Editing a nanobody against a DUF7734 domain-containing protein

The target was a DUF7734 domain-containing protein from Cyanobacteriota: MSSEPPADLLRQLEELSRQRPDRVLRLCGRIDAEPLELLIFRGFSCSTTHPTAFDPDQSVLPAGASLESAALLRGPLNPADEESLTGPLAPAAFLEPGAWQ

The starting binder was this nanobody, numbered sequentially along its chain: QVQLVESGGGLVQAGDSLRLSCAASGRYDTILALGWFRQAPGKERERVASIGVKNGRTDYADSVKGRFTISRDNAKRTLYLQMNTLKPEDTAVYYCAAKDILFRSYWGQGTQVTVSS

The two are predicted to dock like this:
């Protein structure tokens, strides 16, 4: 039963991301009808689509977010040459440390 | 790897408009999010407006909604803040800020805006 609030899921994923500093997790979801993207890297998250409460020095989860899928990429990201490693999968699949290989 | 330089500040009267610019140099293609912040004497720095790089979505602090507009020109690598109907409480040093793909933070040196009544 997957009933965890998105903020709790995000916090756990950030902790796992801290342990794999050569990985970026891209989360996709929605706020209302609008597509949402979050990136998780080295223990922090940032939305590229919803700059609500943007703070360059802190993680901020946009209010009302639902997370639908996640993909693991080689970090740091290179926008000209993104390397997908695993996924897309349900975000909870990445609560397993082995998924970050 | 990103340098930000603000300009356009000055002394104006209440009700006036100003347009701030933030010129970005370096690895602009690595920026995830951009925003304007301000800090008045004796107060904590606060977010004024922000823009998402991927979809252009904007967000504003309640105190400036309807009066300020954030925009950007990617060809010129410049972020703007159009400030209309300025009030004395808008007096502050205004900073441009960015977060890059390595999640590093960049801040400009700031530009002073002073609004007299």
């Amino acid at each position: 039963m997957s009933s965890e609030p998105p903020a709790d899921l995000l916090r756990q994923l950030e902790e796992l991301s801290r342990q794999r500093p050569d990985r970026v997790l891209r989360l996709c979801g929605r706020i209302d009808a609008e597509p949402l993207e979050l990136l998780i890297f080295r223990g922090f998250s940032c939305s590229t689509t919803h700059p609500t409460a943007f703070d360059p020095d802190q993680s901020v989860l946009p209010a009302g977010a639902s997370l639908e899928s996640a993909a693991l990429l080689r970090g740091p990201l290179n926008p000209a040459d993104e390397e997908s490693l695993t996924g897309p999968l349900a975000p909870a699949a990445f609560l397993e440390p082995g998924a970050w290989q | 790897q990103v340098q930000l330089v603000e300009s356009g500040g000055g002394l104006v009267q209440a009700g006036d408009s100003l347009r701030l610019s933030c010129a970005a140099s370096g690895r602009y293609d690595t920026i995830l999010a951009l925003g304007w912040f301000r800090q008045a004497p004796g107060k904590e720095r606060e977010r004024v407006a922000s823009i998402g790089v991927k979809n252009g979505r904007t967000d504003y602090a309640d105190s400036v909604k309807g009066r300020f507009t954030i925009s950007r020109d990617n060809a010129k690598r410049t972020l703007y803040l159009q400030m209309n109907t300025l009030k004395p409480e808008d007096t502050a040093v205004y900073y441009c800020a960015a977060k890059d793909i390595l999640f590093r933070s960049y801040w400009g040196q700031g530009t002073q805006v002073t609004v007299s009544s």

Every structure and effect described here was computed by a predictive model, and none was measured.

Step 1 changed the binder's alanine 33 to threonine, glycine 52 to leucine and leucine 102 to asparagine. For predicted binding the set was beneficial, and it became the current lead. Leu52 lay against target Thr49, His50 and Pro51, a loop that glycine had only grazed. Asn102 kept leucine's contacts with target Phe41 and Pro76 and also reached Leu77, hydrogen bonding to its backbone. Thr33, like alanine, rested on target Phe54. The additions may have outweighed contacts lost by binder Leu32 and Ser50, but no single edit could be credited.

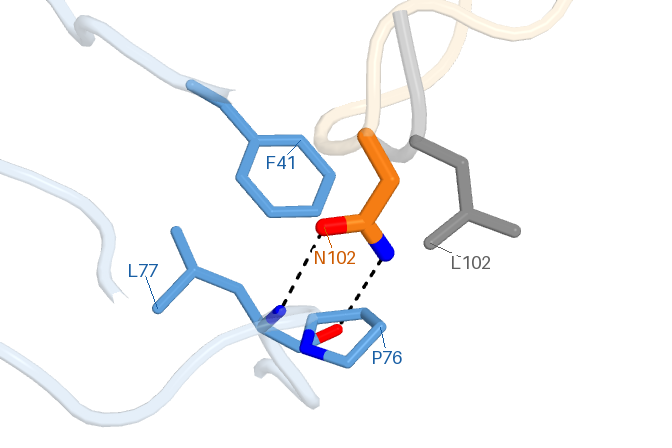
Leucine 102 to asparagine beside target Phe41, Pro76 and Leu77, with the old side chain gray, the new one orange and target residues blue. Here and below, any dashes link polar atoms that lie close in one sampled model; the discussion ignores those that don't recur across predictions.

Step 2, serine 105 to isoleucine, boosted predicted affinity and was carried forward. Serine had scarcely reached target Phe54, whereas isoleucine packed against it, and binder Lys99 picked up contact with target Cys46. A larger nonpolar side chain probably covered the aromatic ring better.

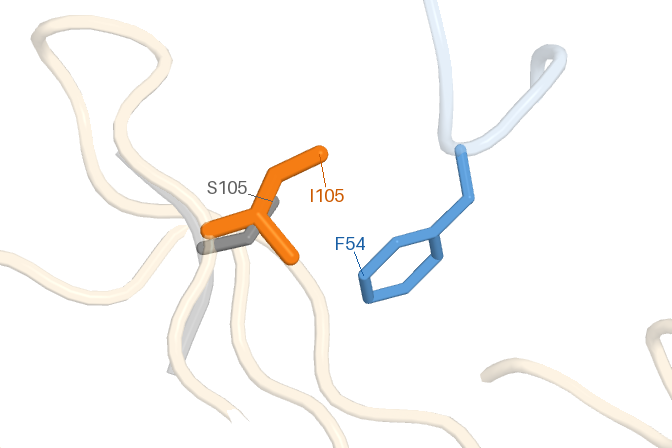
Serine 105 to isoleucine beside target Phe54.

Step 3 changed tyrosine 28 to asparagine, aspartate 29 to phenylalanine, serine 50 to methionine and valine 53 to proline. Relative to the current lead, the modelled interaction was stronger, and all four edits were kept. Asn28, Met50 and Pro53 met target Pro79, Pro51 and Thr48 respectively, where their predecessors had made little or no contact. Binder Arg47 also gained a hydrogen bond to the backbone of target Thr52. Phe29 found no lasting partner and may have been a passenger.

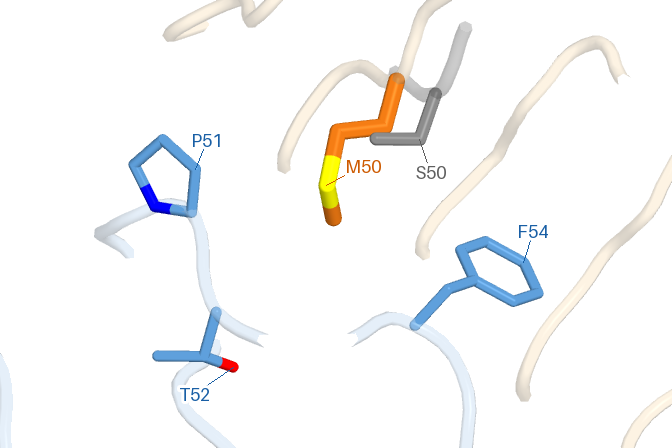
Serine 50 to methionine near target Pro51, Thr52 and Phe54.

Step 4, asparagine 102 to glutamine, left the binder's predicted hold far looser, so asparagine stayed. Glutamine still touched target Phe41 and Pro76 and bonded to the Leu77 backbone, but no longer packed against Leu77. Binder Lys99 also lost target Cys46. Both side chains end in an amide, which suggests that the extra methylene spoiled a close fit.

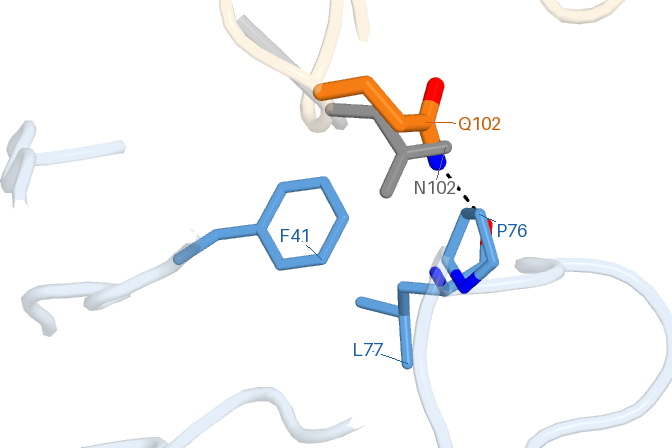
Asparagine 102 to glutamine with target Phe41, Pro76 and Leu77.

Step 5 changed asparagine 28 to arginine, aspartate 59 to glutamine, alanine 97 to phenylalanine and lysine 99 to tyrosine. For computed binding this was highly detrimental, and it was dropped. The variant could not be placed reliably on the target. Binder Ala97 and Lys99 had both rested on target Phe54, with the lysine bonding to the backbone there, so two bulky rings may have crowded that site.

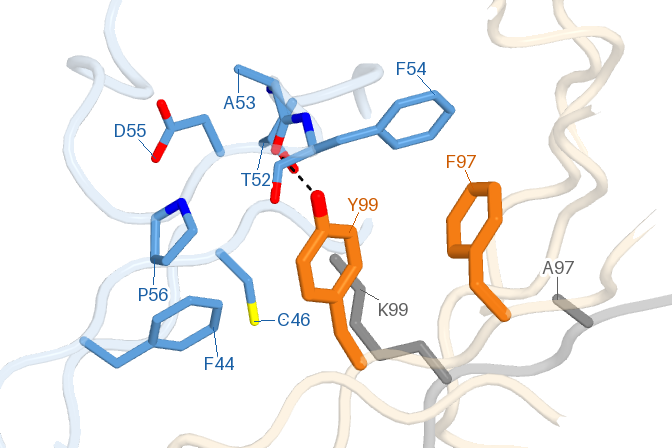
Lysine 99 to tyrosine and alanine 97 to phenylalanine near target Cys46, Ala53 and Phe54.

Step 6 combined asparagine 28 to phenylalanine, lysine 54 to serine, asparagine 102 to isoleucine and phenylalanine 103 to methionine. These edits severely compromised predicted affinity and were discarded. No dependable binding position emerged, so the new contacts were unknown. Chemically, serine could not replace lysine's salt bridge to target Glu37, and isoleucine had no amide to offer the backbone of target Leu77.

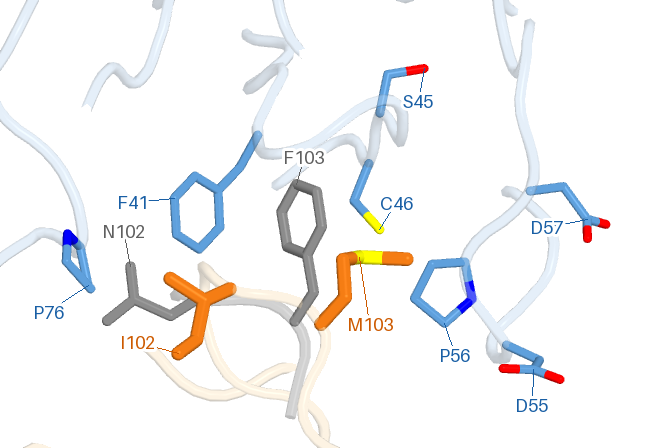
Phenylalanine 103 to methionine and asparagine 102 to isoleucine, overlaid on the earlier design's pose, near target Phe41, Cys46 and Pro76.

Step 7 changed isoleucine 31 to threonine and isoleucine 101 to leucine. The pair made the predicted interaction stronger, and this design became the current lead. Leu101 touched target Leu39, Leu77 and Pro79 just as isoleucine had, while Thr31 largely gave up the contact with target Pro79. The contacts did not explain the gain.

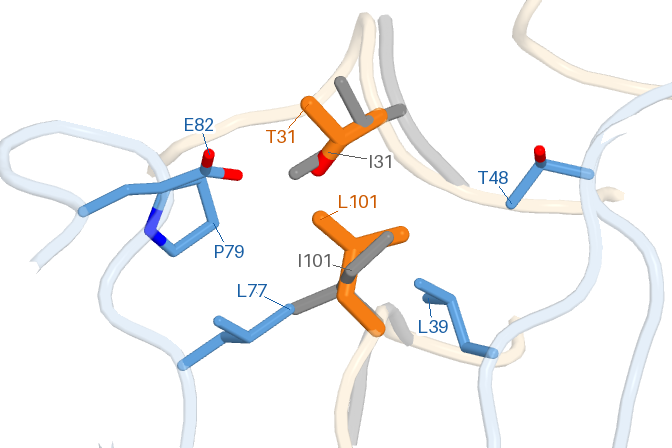
Isoleucine 101 to leucine and isoleucine 31 to threonine near target Leu39, Leu77 and Pro79.

Step 8, asparagine 28 to arginine with phenylalanine 103 to glutamine, left the modelled hold looser and was not kept. The phenylalanine ring had spanned target Leu39, Phe41, Phe44, Ser45, Cys46 and Pro56. Glutamine reached only target Phe44 and Cys46, adding a hydrogen bond to the Phe44 backbone. Arg28 extended from target Pro79 to Ala80, but these gains probably did not repay the lost nonpolar packing.

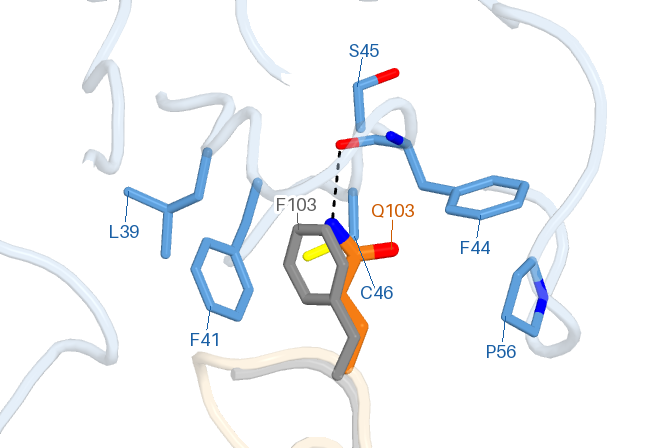
Phenylalanine 103 to glutamine among target Leu39, Phe41, Phe44 and Cys46.

Step 9 changed threonine 33 to serine, leucine 52 to proline, lysine 54 to isoleucine and leucine 101 to methionine. As far as predicted binding went, the combination was very harmful, and the current lead stood. Ser33 only brushed target Phe54, Pro52 lost target Thr48, and Ile54 forfeited the salt bridge to target Glu37. Binder Asn55 also came away from target Thr49. Met101 kept leucine's partners, so the damage plausibly lay among the other edits.

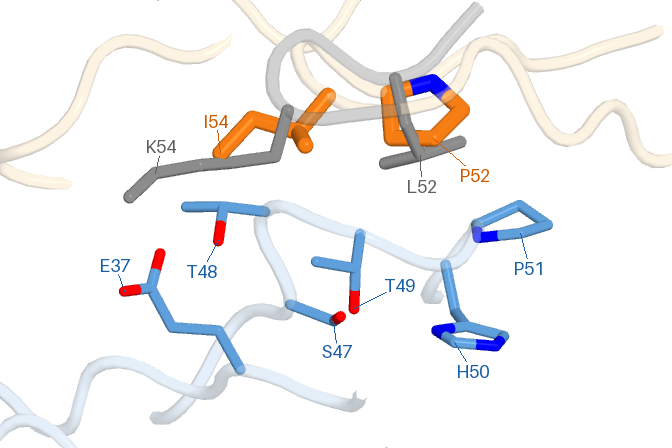
Leucine 52 to proline and lysine 54 to isoleucine beside target Glu37 and Ser47 through Pro51.

Step 10, threonine 31 to asparagine, left predicted affinity about the same, and threonine was retained. Asparagine settled against target Pro79, which threonine had only skimmed. Binder Asn28 and Leu101 already covered that proline, so further contact may have had little to add.

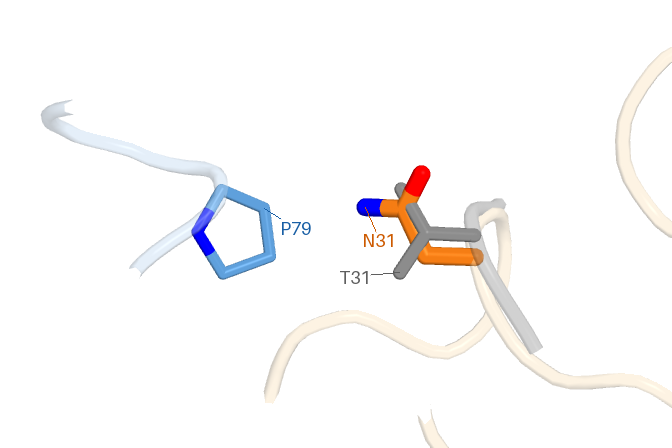
Threonine 31 to asparagine beside target Pro79.

Step 11 changed proline 53 to alanine, lysine 54 to arginine and aspartate 59 to arginine. Compared with the current lead, the computed interaction was much weaker, and the edits were rejected. Ala53 lost proline's contact with target Thr48. Arg54 preserved the salt bridge to target Glu37, but lost the backbone hydrogen bond with Thr48 and brought its charge near target Arg26, a possible source of repulsion. Arg59 still touched target Pro51, although with the opposite charge to aspartate.

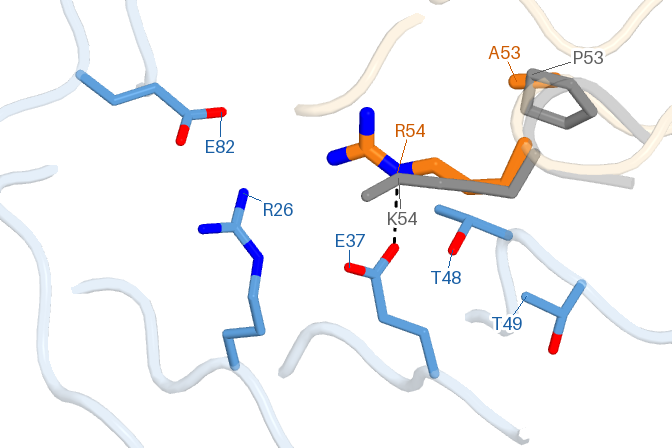
Lysine 54 to arginine and proline 53 to alanine near target Arg26, Glu37 and Thr48.

Step 12, leucine 52 to isoleucine with lysine 54 to asparagine, left the expected grip much looser and was set aside. Asn54 kept the backbone hydrogen bond with target Thr48 but had no charge to pair with Glu37. Binder positions 52, 53 and 54 all stopped packing against target Thr48. Either loss could have mattered, and a new hydrogen bond from binder Arg57 to target His50 apparently did not compensate.

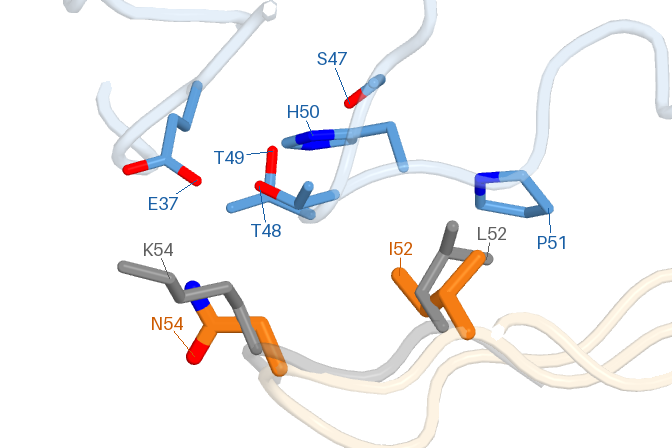
Leucine 52 to isoleucine and lysine 54 to asparagine beside target Glu37 and Ser47 through Pro51.

Step 13 changed only phenylalanine 103 to tyrosine. For modelled binding the edit was detrimental, so phenylalanine remained. Tyrosine kept most of the ring's contacts and hydrogen bonded to the backbone of target Leu39, Phe44 and Cys46, but no longer packed against Leu39. A buried hydroxyl must shed its water, and in this largely nonpolar site that cost may have exceeded the value of the new bonds.

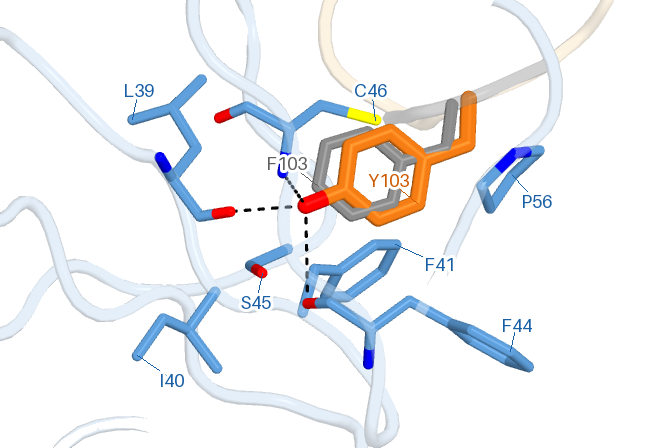
Phenylalanine 103 to tyrosine among target Leu39, Phe41, Phe44 and Cys46.

Step 14 combined leucine 52 to valine, proline 53 to asparagine, asparagine 55 to phenylalanine and phenylalanine 103 to tyrosine. Together they sharply reduced predicted affinity and were dropped. Val52 and Asn53 lost target Thr48, Phe55 lacked asparagine's bond to the target Thr49 backbone, and Tyr103 missed target Leu39 and Phe41. Even the binder's unedited Lys54 lost its salt bridge and backbone bond, suggesting that its loop had shifted.

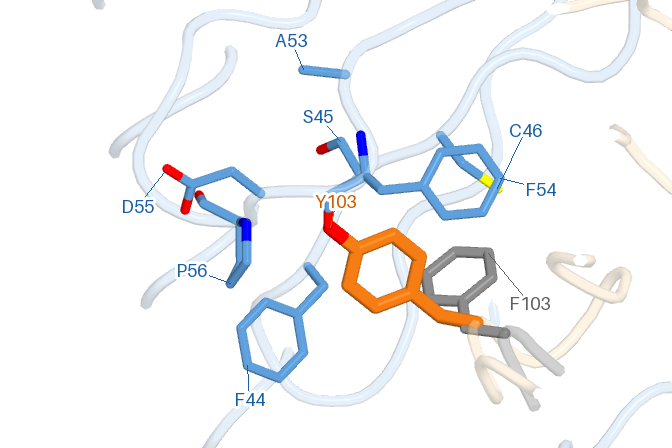
Phenylalanine 103 to tyrosine near target Phe44, Ser45, Cys46 and Pro56.

Step 15 changed leucine 52 to glutamine and asparagine 102 to glutamine. The predicted interaction was weaker than the current lead's, and neither edit was kept. Gln52 retained leucine's contacts and added hydrogen bonds to the backbone of target Ser47 and His50. Gln102 again lost its packing against target Leu77, and binder Leu101 lost target Leu39. Given step 4, Gln102 could account for the decline, leaving the effect of Gln52 unresolved.

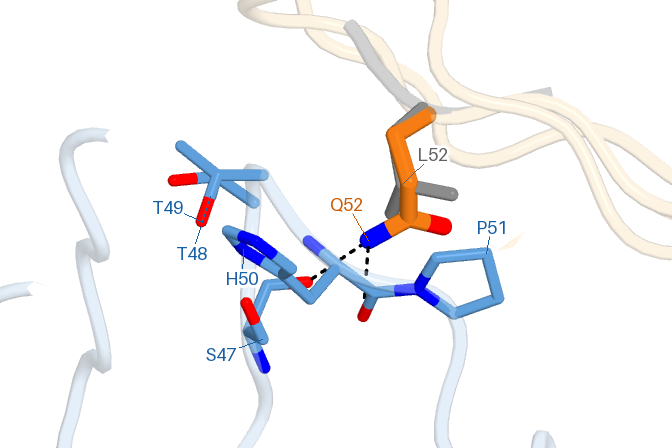
Leucine 52 to glutamine along target Ser47 through Pro51.

Step 16 changed aspartate 59 to leucine, leucine 101 to isoleucine and phenylalanine 103 to tyrosine. This left the computed hold far looser, and the current lead was unchanged. Leu59 and Ile101 kept their predecessors' partners, Tyr103 behaved as in step 13, and binder Lys99 lost target Cys46. The drop exceeded that for tyrosine alone, so the other edits probably contributed, though the contacts did not clearly show how.

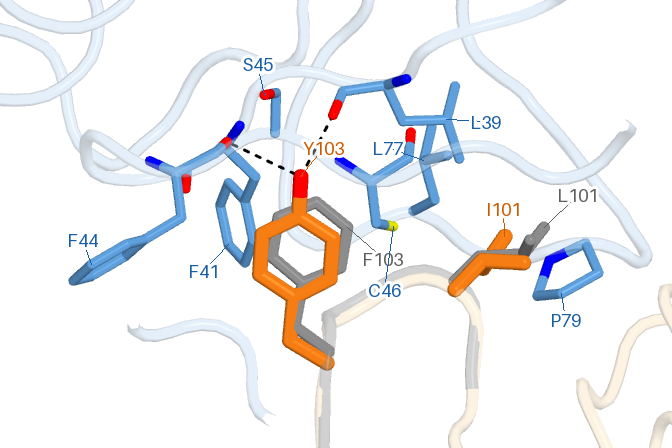
Phenylalanine 103 to tyrosine and leucine 101 to isoleucine near target Leu39, Phe41, Cys46 and Leu77.

Step 17 changed lysine 54 to leucine, leucine 101 to aspartate, asparagine 102 to glycine and phenylalanine 103 to asparagine. In terms of predicted binding this was severely damaging, and it was discarded. The modelled complex was too uncertain for its contacts to be read. A likely cause was the simultaneous removal of the charge facing target Glu37 and the nonpolar cover over target Leu39, Phe41 and Leu77.

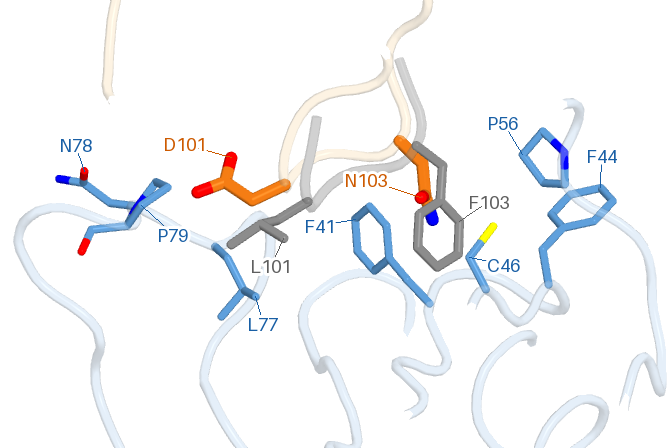
Phenylalanine 103 to asparagine and leucine 101 to aspartate, overlaid on the earlier design's pose, near target Phe41, Phe44 and Leu77.

Step 18 combined methionine 50 to glutamine, arginine 57 to tyrosine and leucine 101 to arginine. The edits greatly compromised expected affinity and were not adopted. Gln50 traded target Pro51 for Phe54, and Tyr57 lost target His50 and the bond to the Thr49 backbone. Arg101 formed salt bridges with target Glu37 and Glu82, but left Pro79 and approached the positively charged Arg26. Repulsion and lost contacts may together have outweighed the new charge pairs.

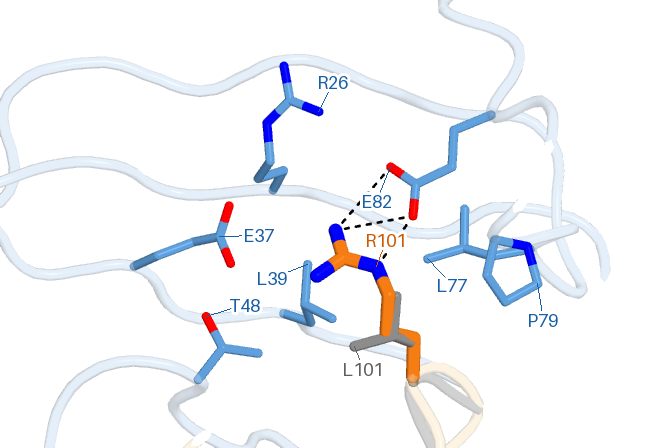
Leucine 101 to arginine among target Arg26, Glu37, Leu39, Leu77 and Glu82.

The best design carried the edits from steps 1, 2, 3 and 7 and was predicted to bind far better than the start, with a confidently modelled interface: QVQLVESGGGLVQAGDSLRLSCAASGRNFTTLTLGWFRQAPGKERERVAMILPKNGRTDYADSVKGRFTISRDNAKRTLYLQMNTLKPEDTAVYYCAAKDLNFRIYWGQGTQVTVSS

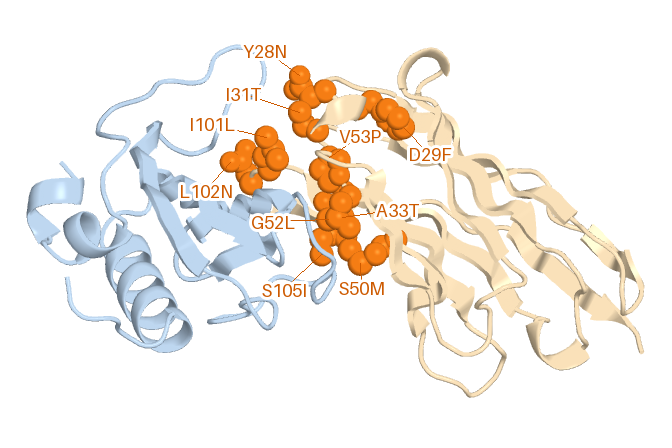
The whole final complex, with the target pale blue, the binder pale orange and side chains that differ from the start as orange spheres.

The predictions favored a binder that covered the target's nonpolar patches with closely fitting side chains. These were phenylalanine at 103 against target Leu39, Phe41, Phe44 and Cys46, leucine at 101 against target Leu39, Leu77 and Pro79, and isoleucine at 105 on target Phe54, alongside binder Ala97 and Lys99. Position 102 favored the short amide of asparagine, which both packed against target Leu77 and bonded to its backbone. Along target Thr48 to Pro51, the preferred binder had Met50, Leu52 and Pro53 for packing and Asn55 and Arg57 for hydrogen bonds, with Lys54 reaching target Glu37. Single edits supported the choices at 102, 103 and 105, while the rest were inferred from grouped edits.

The predictions argued against lengthening residue 102 or making residue 103 more polar, even for extra hydrogen bonds. Less directly, they disfavored replacing binder Lys54, putting bulky rings at 97 and 99, placing a charge at 101, or bringing an arginine close to target Arg26.